# Editing an antibody against a Marinicella DUF1820 family protein

The target is a DUF1820 family protein from Marinicella, possibly one domain of it: MKTKSLYRINYITNADVYELYAQSVSSQDMLGFITLSDLLFEVNTQVVIDPVEERLKTEFEGVKTLHIPLHNVLKIEEVEQKQSCKIKALKAHNNITTLSPQPGTKP

The starting binder is an antibody Fv: VH: EVQLVQSGAEVKKPGESLKISCKASGYTFTDYLIGWVRQMPGKGLEWMGIIDPYTSTTRYSPSFQGQVTISADKSISTAYLQWSSLKASDTAMYYCARSPLKRPAFDYWGQGTLVTVSS VL: DIQMTQSPSSLSASVGDRVTITCQASQDIIDYLNWYQQKPGKAPKLLIYDADSLQTGVPSRFSGSGSGTDFTLTISSLQPEDIATYYCQQSDGSAPWTFGQGTKVEIK

A model of the two together, with the target as the first chain:
Amino acid sequence: MKTKSLYRINYITNADVYELYAQSVSSQDMLGFITLSDLLFEVNTQVVIDPVEERLKTEFEGVKTLHIPLHNVLKIEEVEQKQSCKIKALKAHNNITTLSPQPGTKP
Amino acid sequence: EVQLVQSGAEVKKPGESLKISCKASGYTFTDYLIGWVRQMPGKGLEWMGIIDPYTSTTRYSPSFQGQVTISADKSISTAYLQWSSLKASDTAMYYCARSPLKRPAFDYWGQGTLVTVSS
Amino acid sequence: DIQMTQSPSSLSASVGDRVTITCQASQDIIDYLNWYQQKPGKAPKLLIYDADSLQTGVPSRFSGSGSGTDFTLTISSLQPEDIATYYCQQSDGSAPWTFGQGTKVEIK
Repeated sequence: MKTKSLYRINYITNADVYELYAQSVSSQDMLGFITLSDLLFEVNTQVVIDPVEERLKTEFEGVKTLHIPLHNVLKIEEVEQKQSCKIKALKAHNNITTLSPQPGTKP
Repeated sequence: EVQLVQSGAEVKKPGESLKISCKASGYTFTDYLIGWVRQMPGKGLEWMGIIDPYTSTTRYSPSFQGQVTISADKSISTAYLQWSSLKASDTAMYYCARSPLKRPAFDYWGQGTLVTVSS
Repeated sequence: DIQMTQSPSSLSASVGDRVTITCQASQDIIDYLNWYQQKPGKAPKLLIYDADSLQTGVPSRFSGSGSGTDFTLTISSLQPEDIATYYCQQSDGSAPWTFGQGTKVEIK
């Protein structure tokens, strides 16, 4: 029985780094964007309730597909197991790949 | 000014119930997680669990799962830790502390609530 | 679960000495590592978050370093008010958060 691919995507939005999991990733749906489908917010082996992941699940409730501007994508990994989705505020001095550093966060 | 003010010290007997509180002020209560930390006399810090007051989602340390209940009332910016039946081994200092959602670390702590359970 | 092991369990040093405390995680926690100071009779206080970021209001003699499994807290010049127990703590969302056992720092 074939299993679906599992992708881990890291991207920047609003000075935060999001780490999400999706079963489908495409560059063909919208020019200049990466498209995510079938977002996952639960671990496969046991229900472990994580407050951050629950906040993200609420944020993306009703989102069928997510289109991310290509220049905001940090990396895309094909992985075997889902971990908890994460969100972390971007550090100002680690913004070498950031197009627009946030005001008031510069060293 | 961020403050976490905990309820006063408690002296209880084994088998009694207890609910202690942690009242937050100086920030938007639902923007931060609240955690509970136990410190037994002369011992180190033990993470008991956290709650997200916005979603009411709780996560417990395996050592404390089923032993305590963590809750929050966002209308009065207050988090709670409660036992249905105290044991002598529950004698300890209990701290509440808040954590930013996007930067997980306990950045502000309550003053602690000493719970003494004596037979 | 992730075990956090601190070294040493205690130390004694002179005012002005450079003090180093280490913390080892049983698995990779990237930079989800925090340091706390607890003075006798007081609540803990956050010193360092994200392994190397100094909390607001904490003296610059405190610094953190490391990533992955090995982390260090450094006090560049120990002061009398630095007498305390220091704890590392991992906050990786994939597992229950855990504290190290603590390092007691005293002045000779």

All structures and outcomes here are computed predictions, plausible but untested by experiment. Numbering is sequential along each chain. Binder residues are labelled heavy or light; all others are the target's.

At the start, CDR-H2 lies against the target's stretch from Val48 to Arg55, where a loop enters a helix. Heavy Asp52 forms a salt bridge with Arg55, and heavy Arg59 with target Asp50. CDR-H3 meets a strand at Ala89, while light-chain aspartates pair with Lys86, Lys88 and Lys91. Each mutant is built on and compared with the reference, the best design so far.

## Mutant 1

Problem: Heavy Thr57 (CDR-H2) rests on Ile49, Pro51 and Glu54; light Ile30 (CDR-L1) grazes Lys86. If the reference acquires heavy T57W + light I30S, which way does binding move?

Solution: Sharply downward, most likely. The model cannot place this mutant confidently. Tryptophan may be too bulky for threonine's spot.

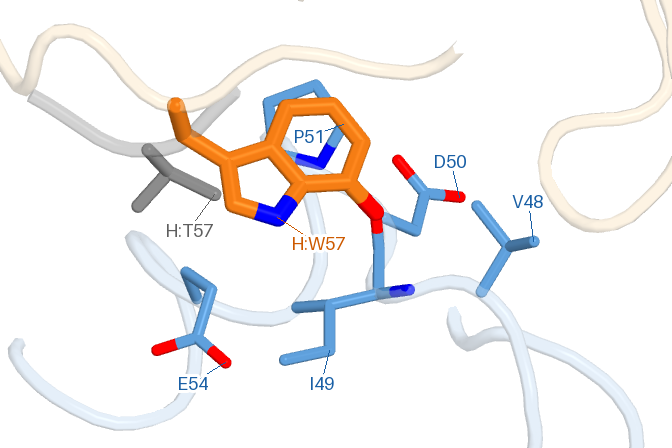
Heavy T57W near Ile49, Pro51 and Glu54, with the old side chain gray, the new one orange and target residues blue. Each close-up shows one of several predicted models, with close polar atoms joined by dashes; the text counts only contacts that most of the models share.

## Mutant 2

Problem: Heavy Lys102 (CDR-H3) salt-bridges Asp16, lies along Ile87 to Ala89 and bonds backbone to backbone with Ala89. Light Gly93 (CDR-L3) skims target Asp50 and Ser84. Should heavy K102D + light G93N keep, gain or lose binding?

Solution: A large gain is predicted, and this becomes the reference. Light Asn93 hydrogen-bonds to target Asp50, Lys86 and the Cys85 backbone. Heavy Asp102 keeps the strand contacts and pairs with Lys106. Together these bonds seem to outweigh placing a like charge beside Asp16.

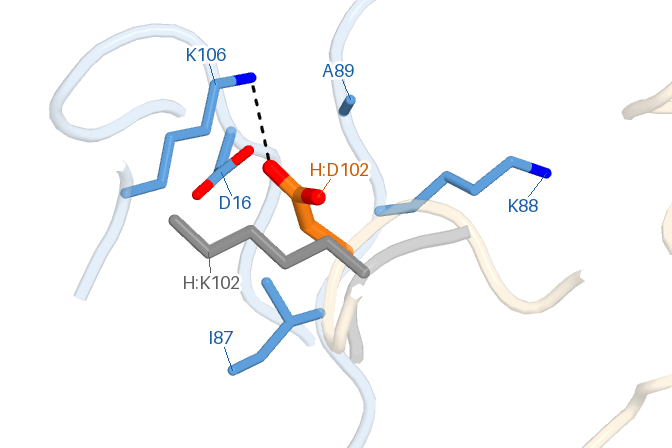
Heavy K102D with Asp16, Ala89 and Lys106.

## Mutant 3

Problem: In CDR-H3, heavy Asp102 holds the strand and Lys106, while heavy Arg103 has no lasting partner. Does heavy D102F + heavy R103I lower binding?

Solution: Yes, predicted binding drops steeply, and no reliable pose emerges. Two hydrophobic side chains may suit this charged neighbourhood poorly.

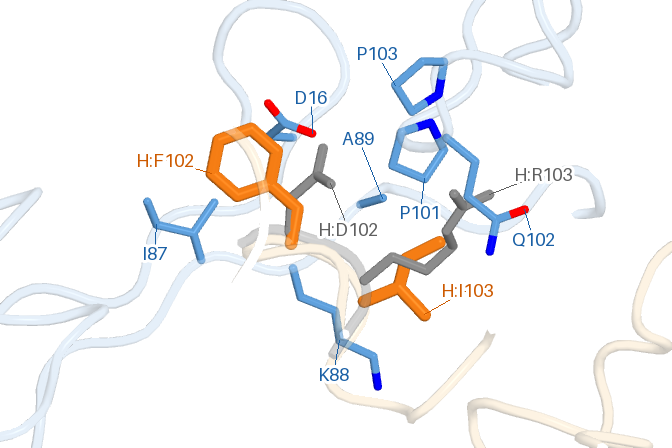
Heavy D102F + heavy R103I with Asp16, Lys88 and Pro103.

## Mutant 4

Problem: In CDR-H2, heavy Thr55 just reaches Arg55 and Thr58; heavy Thr57 rests on Ile49, Pro51 and Glu54. In what direction, if any, does heavy T55Q + heavy T57V move binding?

Solution: Upward, by prediction, and both edits join the reference. Heavy Gln55 lies against Arg55 and hydrogen-bonds to Thr58, while heavy Val57 covers Pro51 and Glu54. Glutamine's reach and valine's nonpolar face may both help, although heavy Asp102 loses its bridge to Lys106.

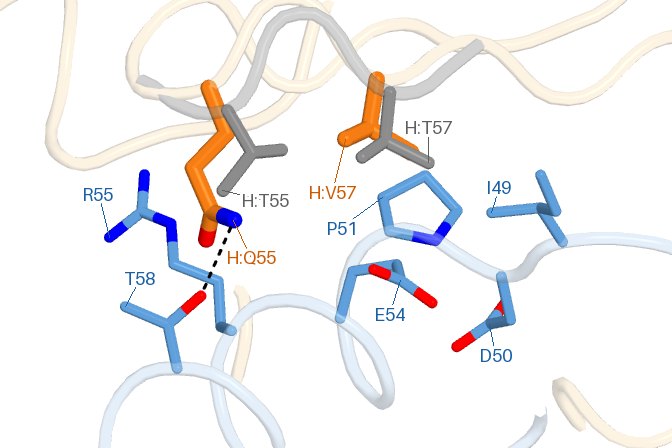
Heavy T55Q + heavy T57V with Pro51, Glu54, Arg55 and Thr58.

## Mutant 5

Problem: Light Ser53 (CDR-L2) brushes Lys91; light Asn93 bonds to target Asp50, Ser84, Cys85 and Lys86. Supposing light S53D + light N93T, where does binding go?

Solution: Far downward, most likely, with no trustworthy pose. Threonine, branched and lacking an amide, probably cannot reproduce asparagine's bonds.

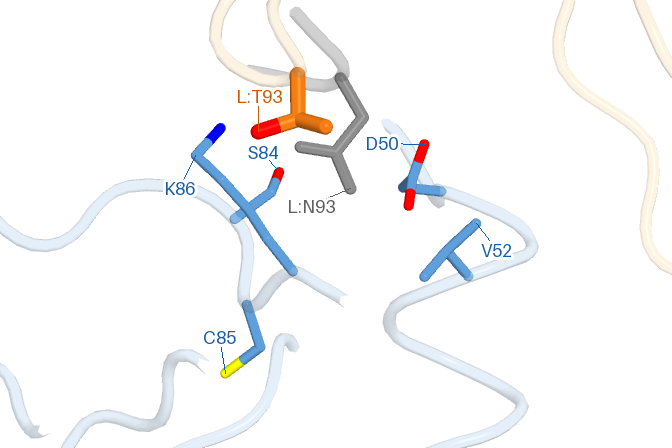
Light N93T laid onto the earlier design's pose, with target Asp50, Cys85 and Lys86.

## Mutant 6

Problem: In CDR-H1, heavy Thr30 has a backbone bond to Arg55, which heavy Asp31 grazes. Light Asp31 (CDR-L1) bridges Lys88 and Lys91. Is heavy T30I + heavy D31N + light D31A expected to keep, gain or lose binding?

Solution: It likely loses binding. Both heavy positions keep their contacts, but light Ala31 holds neither lysine. Removing their polar partner is the likeliest cost.

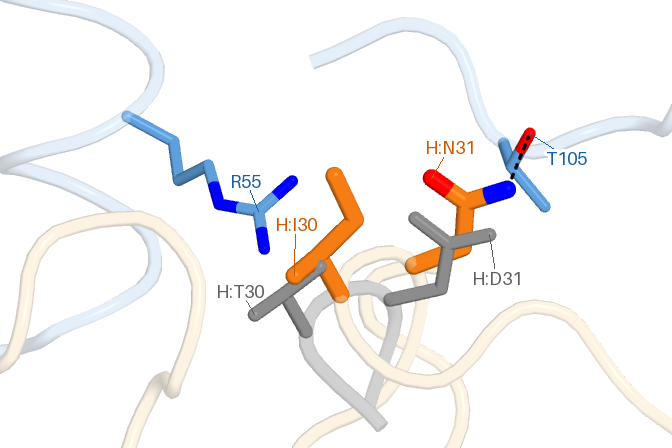
Heavy T30I + heavy D31N with Arg55 and Thr105.

## Mutant 7

Problem: Heavy Thr30 and heavy Leu101 (CDR-H3) meet Arg55; heavy Asp102 lies along the strand. Does heavy T30V + heavy L101Y + heavy D102G reduce binding?

Solution: Yes, greatly, in the model. The backbone bonds survive, and heavy Tyr101 adds contact with Val52 and a hydrogen bond to Arg55. But heavy Gly102 loses the strand packing, and light Asn93 and light Ser94 lose bonds to Lys86. Glycine may leave the loop too loose.

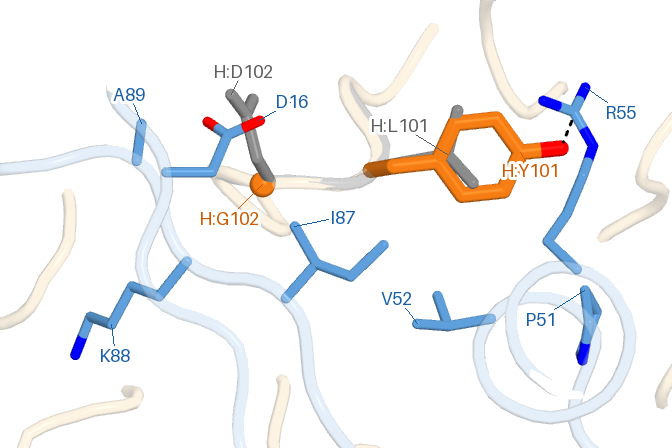
Heavy L101Y + heavy D102G with Val52, Arg55 and Ala89.

## Mutant 8

Problem: Heavy Leu33 (CDR-H1) skims Pro51 and Val52. Light Asp50 (CDR-L2) salt-bridges Lys88 and has a backbone bond to Lys91. How, if at all, does heavy L33I + light D50N shift binding?

Solution: Downward, the model suggests. Light Asn50 only brushes the lysines, and heavy Ile33 grazes Pro51. The missing salt bridge may matter, though heavy Gln55 also slips off Arg55 and light Ser94 loses its bond to Lys86.

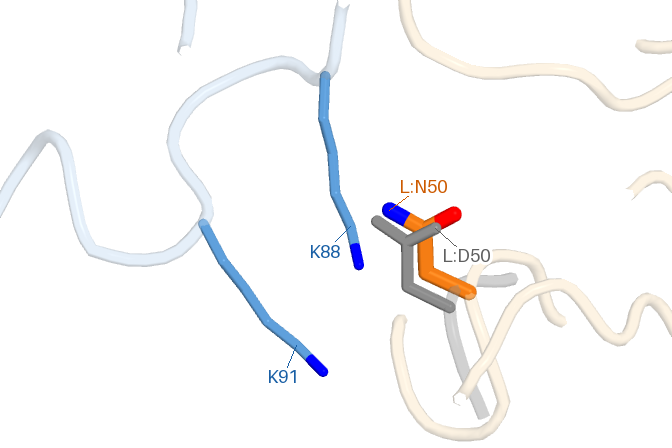
Light D50N with Lys88 and Lys91.

## Mutant 9

Problem: Heavy Val57 covers Pro51 and Glu54; light Asn93 links target Asp50 with Ser84 to Lys86. Given heavy V57Y + light N93F, which way does binding move?

Solution: Steeply downward, most likely. Heavy Tyr57 meets Ile49 and Glu54, and light Phe93 trades the hydrogen bonds for contact with Pro51 and Val52. Heavy Arg59 loses its bridge to target Asp50, suggesting that the rings disturb their neighbours too.

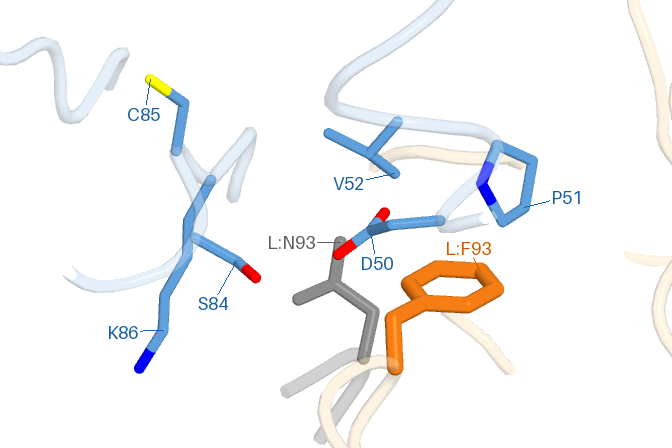
Light N93F with target Asp50, Pro51, Val52 and Lys86.

## Mutant 10

Problem: Heavy Ile50 (CDR-H2) grazes Pro51, light Asp31 bridges Lys88 and Lys91, and light Ser53 brushes Lys91. Should heavy I50R + light D31Q + light S53M keep, gain or lose binding?

Solution: A large loss is likely. No dependable pose appears, so contacts cannot explain it. Making the binder more positive may be unfavorable against a lysine-rich site.

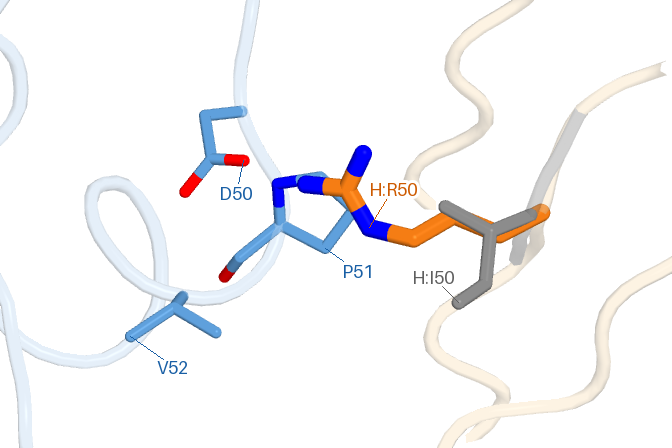
Heavy I50R laid onto the earlier design's pose, with target Asp50, Pro51 and Val52.

## Mutant 11

Problem: Light Tyr32 (CDR-L1) leans on Lys86 and Lys88; light Ser53 skims Lys91. Does binding fall with light Y32N + light S53T?

Solution: Yes, it is expected to. Light Thr53 still skims Lys91 and light Asn32 hydrogen-bonds to Lys88, but light Asn93 loses target Asp50 and Ser84. The ring probably supports the lysines' hydrocarbon stems better than a small amide can.

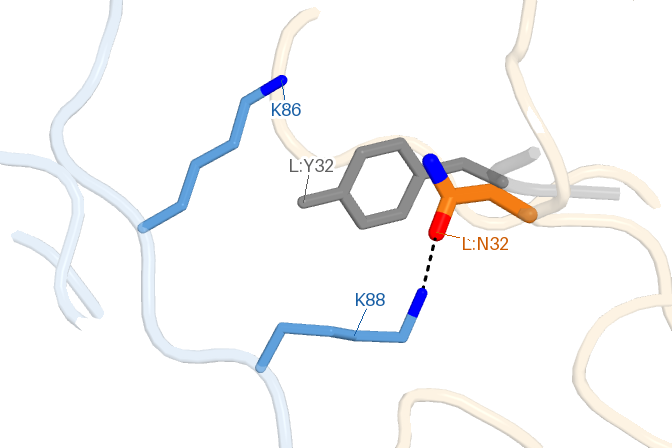
Light Y32N with Lys86 and Lys88.

## Mutant 12

Problem: Light Tyr32 leans on Lys86 and Lys88, light Asp50 bridges Lys88, and light Asn93 bonds to target Asp50 and Lys86. Where, if anywhere, does light Y32L + light D50S + light N93D take binding?

Solution: Far downward, by prediction. Light Leu32 hardly reaches Lys86, light Ser50 keeps only a backbone bond to Lys91, and light Asp93 touches Lys86 without the former hydrogen bonds. Repulsion between light Asp93 and target Asp50 probably compounds these losses.

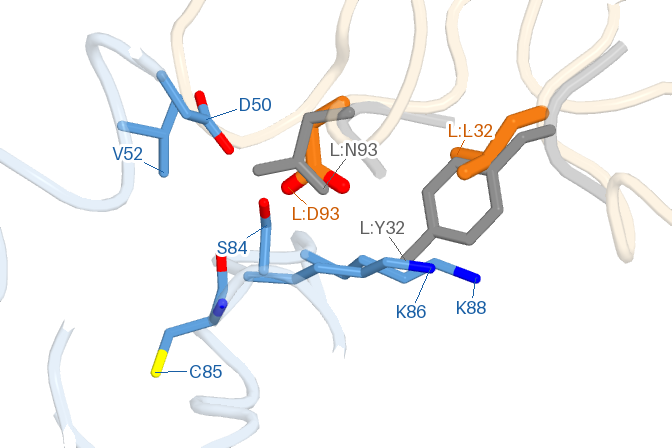
Light Y32L + light N93D with target Asp50, Lys86 and Lys88.

## Mutant 13

Problem: Heavy Asp102 lies on the strand beside Asp16; light Asp92 (CDR-L3) salt-bridges Lys86. If the reference takes heavy D102Q + light D92Y, which way does binding go?

Solution: Sharply downward, most likely. Heavy Gln102 keeps the strand contacts without the like charge. Light Tyr92 merely rests on Lys86, and light Asn93 loses target Asp50 and Ser84. A loosened CDR-L3 is a plausible cause.

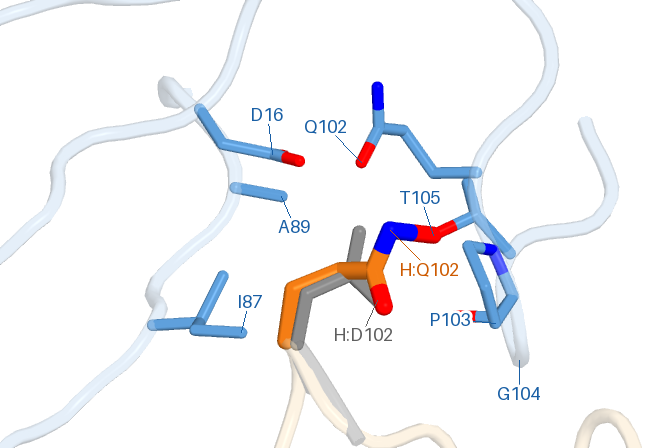
Heavy D102Q with Asp16, Ile87 and Ala89.

## Mutant 14

Problem: Heavy Tyr54 (CDR-H2) rests on Arg55, and light Ser53 brushes Lys91. Light Ser94 (CDR-L3) touches Gln83 and bonds to Lys86 and the Ser84 backbone. Should heavy Y54L + light S53T + light S94N keep, gain or lose binding?

Solution: It likely gains, and becomes the reference. Heavy Leu54 and light Thr53 keep the old contacts, while light Asn94 swaps the Lys86 bond for one to Gln83. The heavy chain also sits against the target's tail, Pro103 to Lys106. Either feature may help; no single edit can be credited.

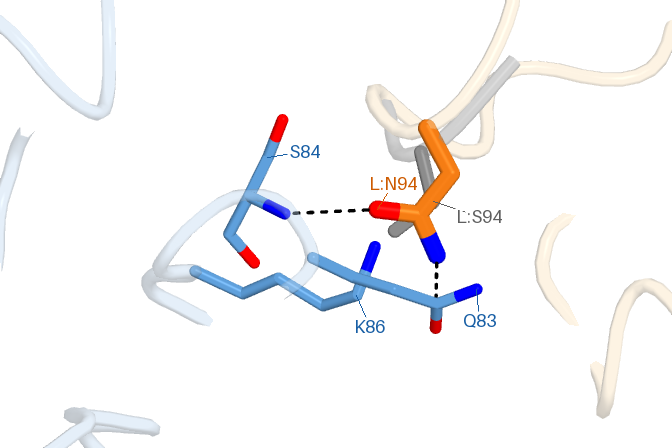
Light S94N with Gln83, Ser84 and Lys86.

## Mutant 15

Problem: Heavy Asp31 now touches Pro103 and bonds backbone to backbone with Gly104; heavy Arg103 lies against Ala89 and Lys106. Does heavy D31M + heavy R103Q lower binding?

Solution: Yes, predicted binding plunges, and the mutant finds no convincing pose. Both edits alter residues that meet the tail, so its hold there may be weakened.

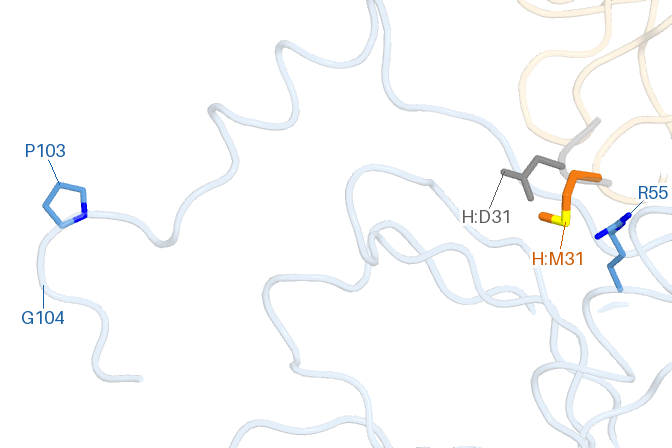
Heavy D31M with Arg55, Pro103 and Gly104.

## Mutant 16

Problem: Heavy Pro100 (CDR-H3) touches Gly104; light Asp31 bridges Lys88 and Lys91. In what direction, if any, does heavy P100S + light D31N move binding?

Solution: Predicted binding stays about level, and the reference stands. Heavy Ser100 has no lasting contact, while light Asn31 hydrogen-bonds to Lys88. A neutral polar partner apparently suffices there, something alanine cannot offer in mutant 6.

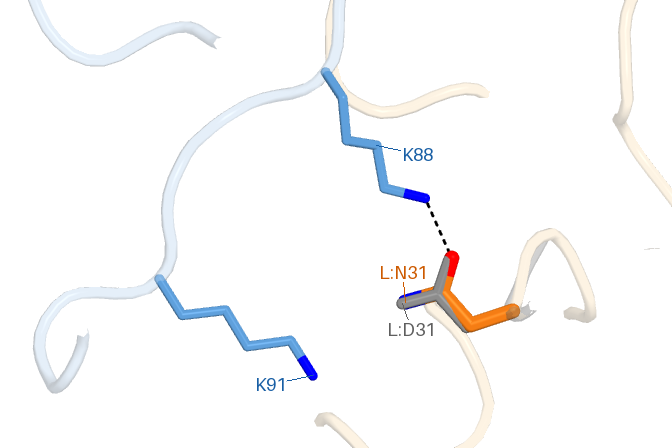
Light D31N with Lys88 and Lys91.

## Mutant 17

Problem: Heavy Val57 covers Pro51 and Glu54; light Asp50 now rests against Lys91. Supposing heavy V57N + light D50W, where does binding go?

Solution: Downward, most likely. Heavy Asn57 exchanges Pro51 for Ile49, and heavy Arg59 also leaves Pro51. Light Trp50 lies on Lys88 and Ala89, while light Tyr32 loses Lys88 and light Asp31 its bridge to Lys91. An uncovered proline and crowded lysines may both contribute.

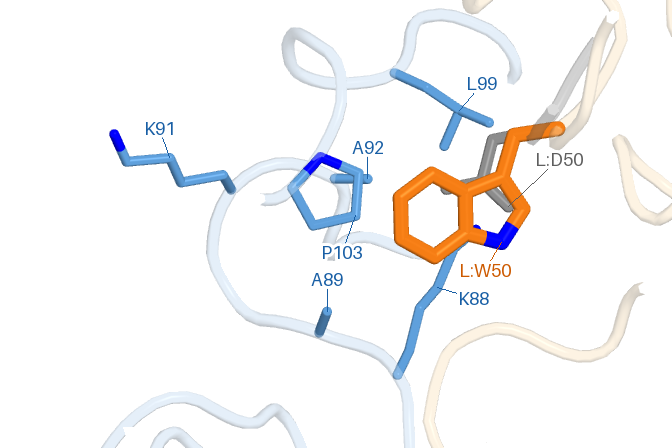
Light D50W with Lys88, Ala89 and Lys91.

## Mutant 18

Problem: Heavy Asp31 holds Pro103 and Gly104. Heavy Leu54 and heavy Gln55 lie against Arg55, the glutamine also bonding to Thr58 and the Glu54 backbone. Should heavy D31E + heavy L54Y + heavy Q55T keep, gain or lose binding?

Solution: It likely loses binding. Heavy Tyr54 still meets Arg55, but heavy Glu31 lets go of the tail and heavy Thr55 only grazes Arg55. Lost hydrogen bonds at both places are the probable cost.

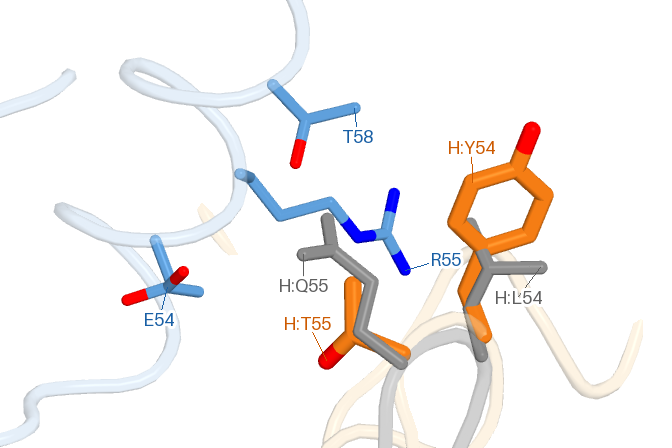
Heavy L54Y + heavy Q55T with Glu54, Arg55 and Thr58.

## The final design and what the target wants

The best design is mutant 14, predicted to bind far better than the start: VH: EVQLVQSGAEVKKPGESLKISCKASGYTFTDYLIGWVRQMPGKGLEWMGIIDPLQSVTRYSPSFQGQVTISADKSISTAYLQWSSLKASDTAMYYCARSPLDRPAFDYWGQGTLVTVSS VL: DIQMTQSPSSLSASVGDRVTITCQASQDIIDYLNWYQQKPGKAPKLLIYDADTLQTGVPSRFSGSGSGTDFTLTISSLQPEDIATYYCQQSDNNAPWTFGQGTKVEIK

It carries heavy Y54L + T55Q + T57V + K102D and light S53T + G93N + S94N.

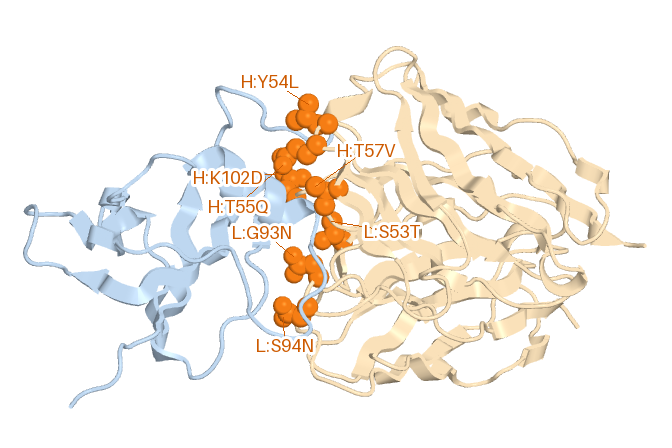
The final complex, with the target pale blue, the binder pale orange and side chains that differ from the start as orange spheres.

Because edits always come in groups, preferences at single positions are inferences. Around the helix, the predictions favor compact nonpolar heavy Val57 over Pro51 and long, polar heavy Gln55 reaching Thr58. Heavy Asp52 and heavy Arg59, never edited, supply salt bridges.

Along Lys86, Lys88 and Lys91, they favor aspartates at light positions 50 and 92, aspartate or asparagine at light 31, and the ring of light Tyr32. Asparagines suit light 93 and 94, where amides can bond to both target side chains and backbone. Heavy Asp102 fits the strand despite nearby Asp16, while heavy Asp31 and heavy Arg103 meet the tail.

The predictions disfavor designs with large aromatics at heavy 57 or light 50, glycine or phenylalanine at heavy 102, arginine at heavy 50, or any of the replacements tried for light Asn93.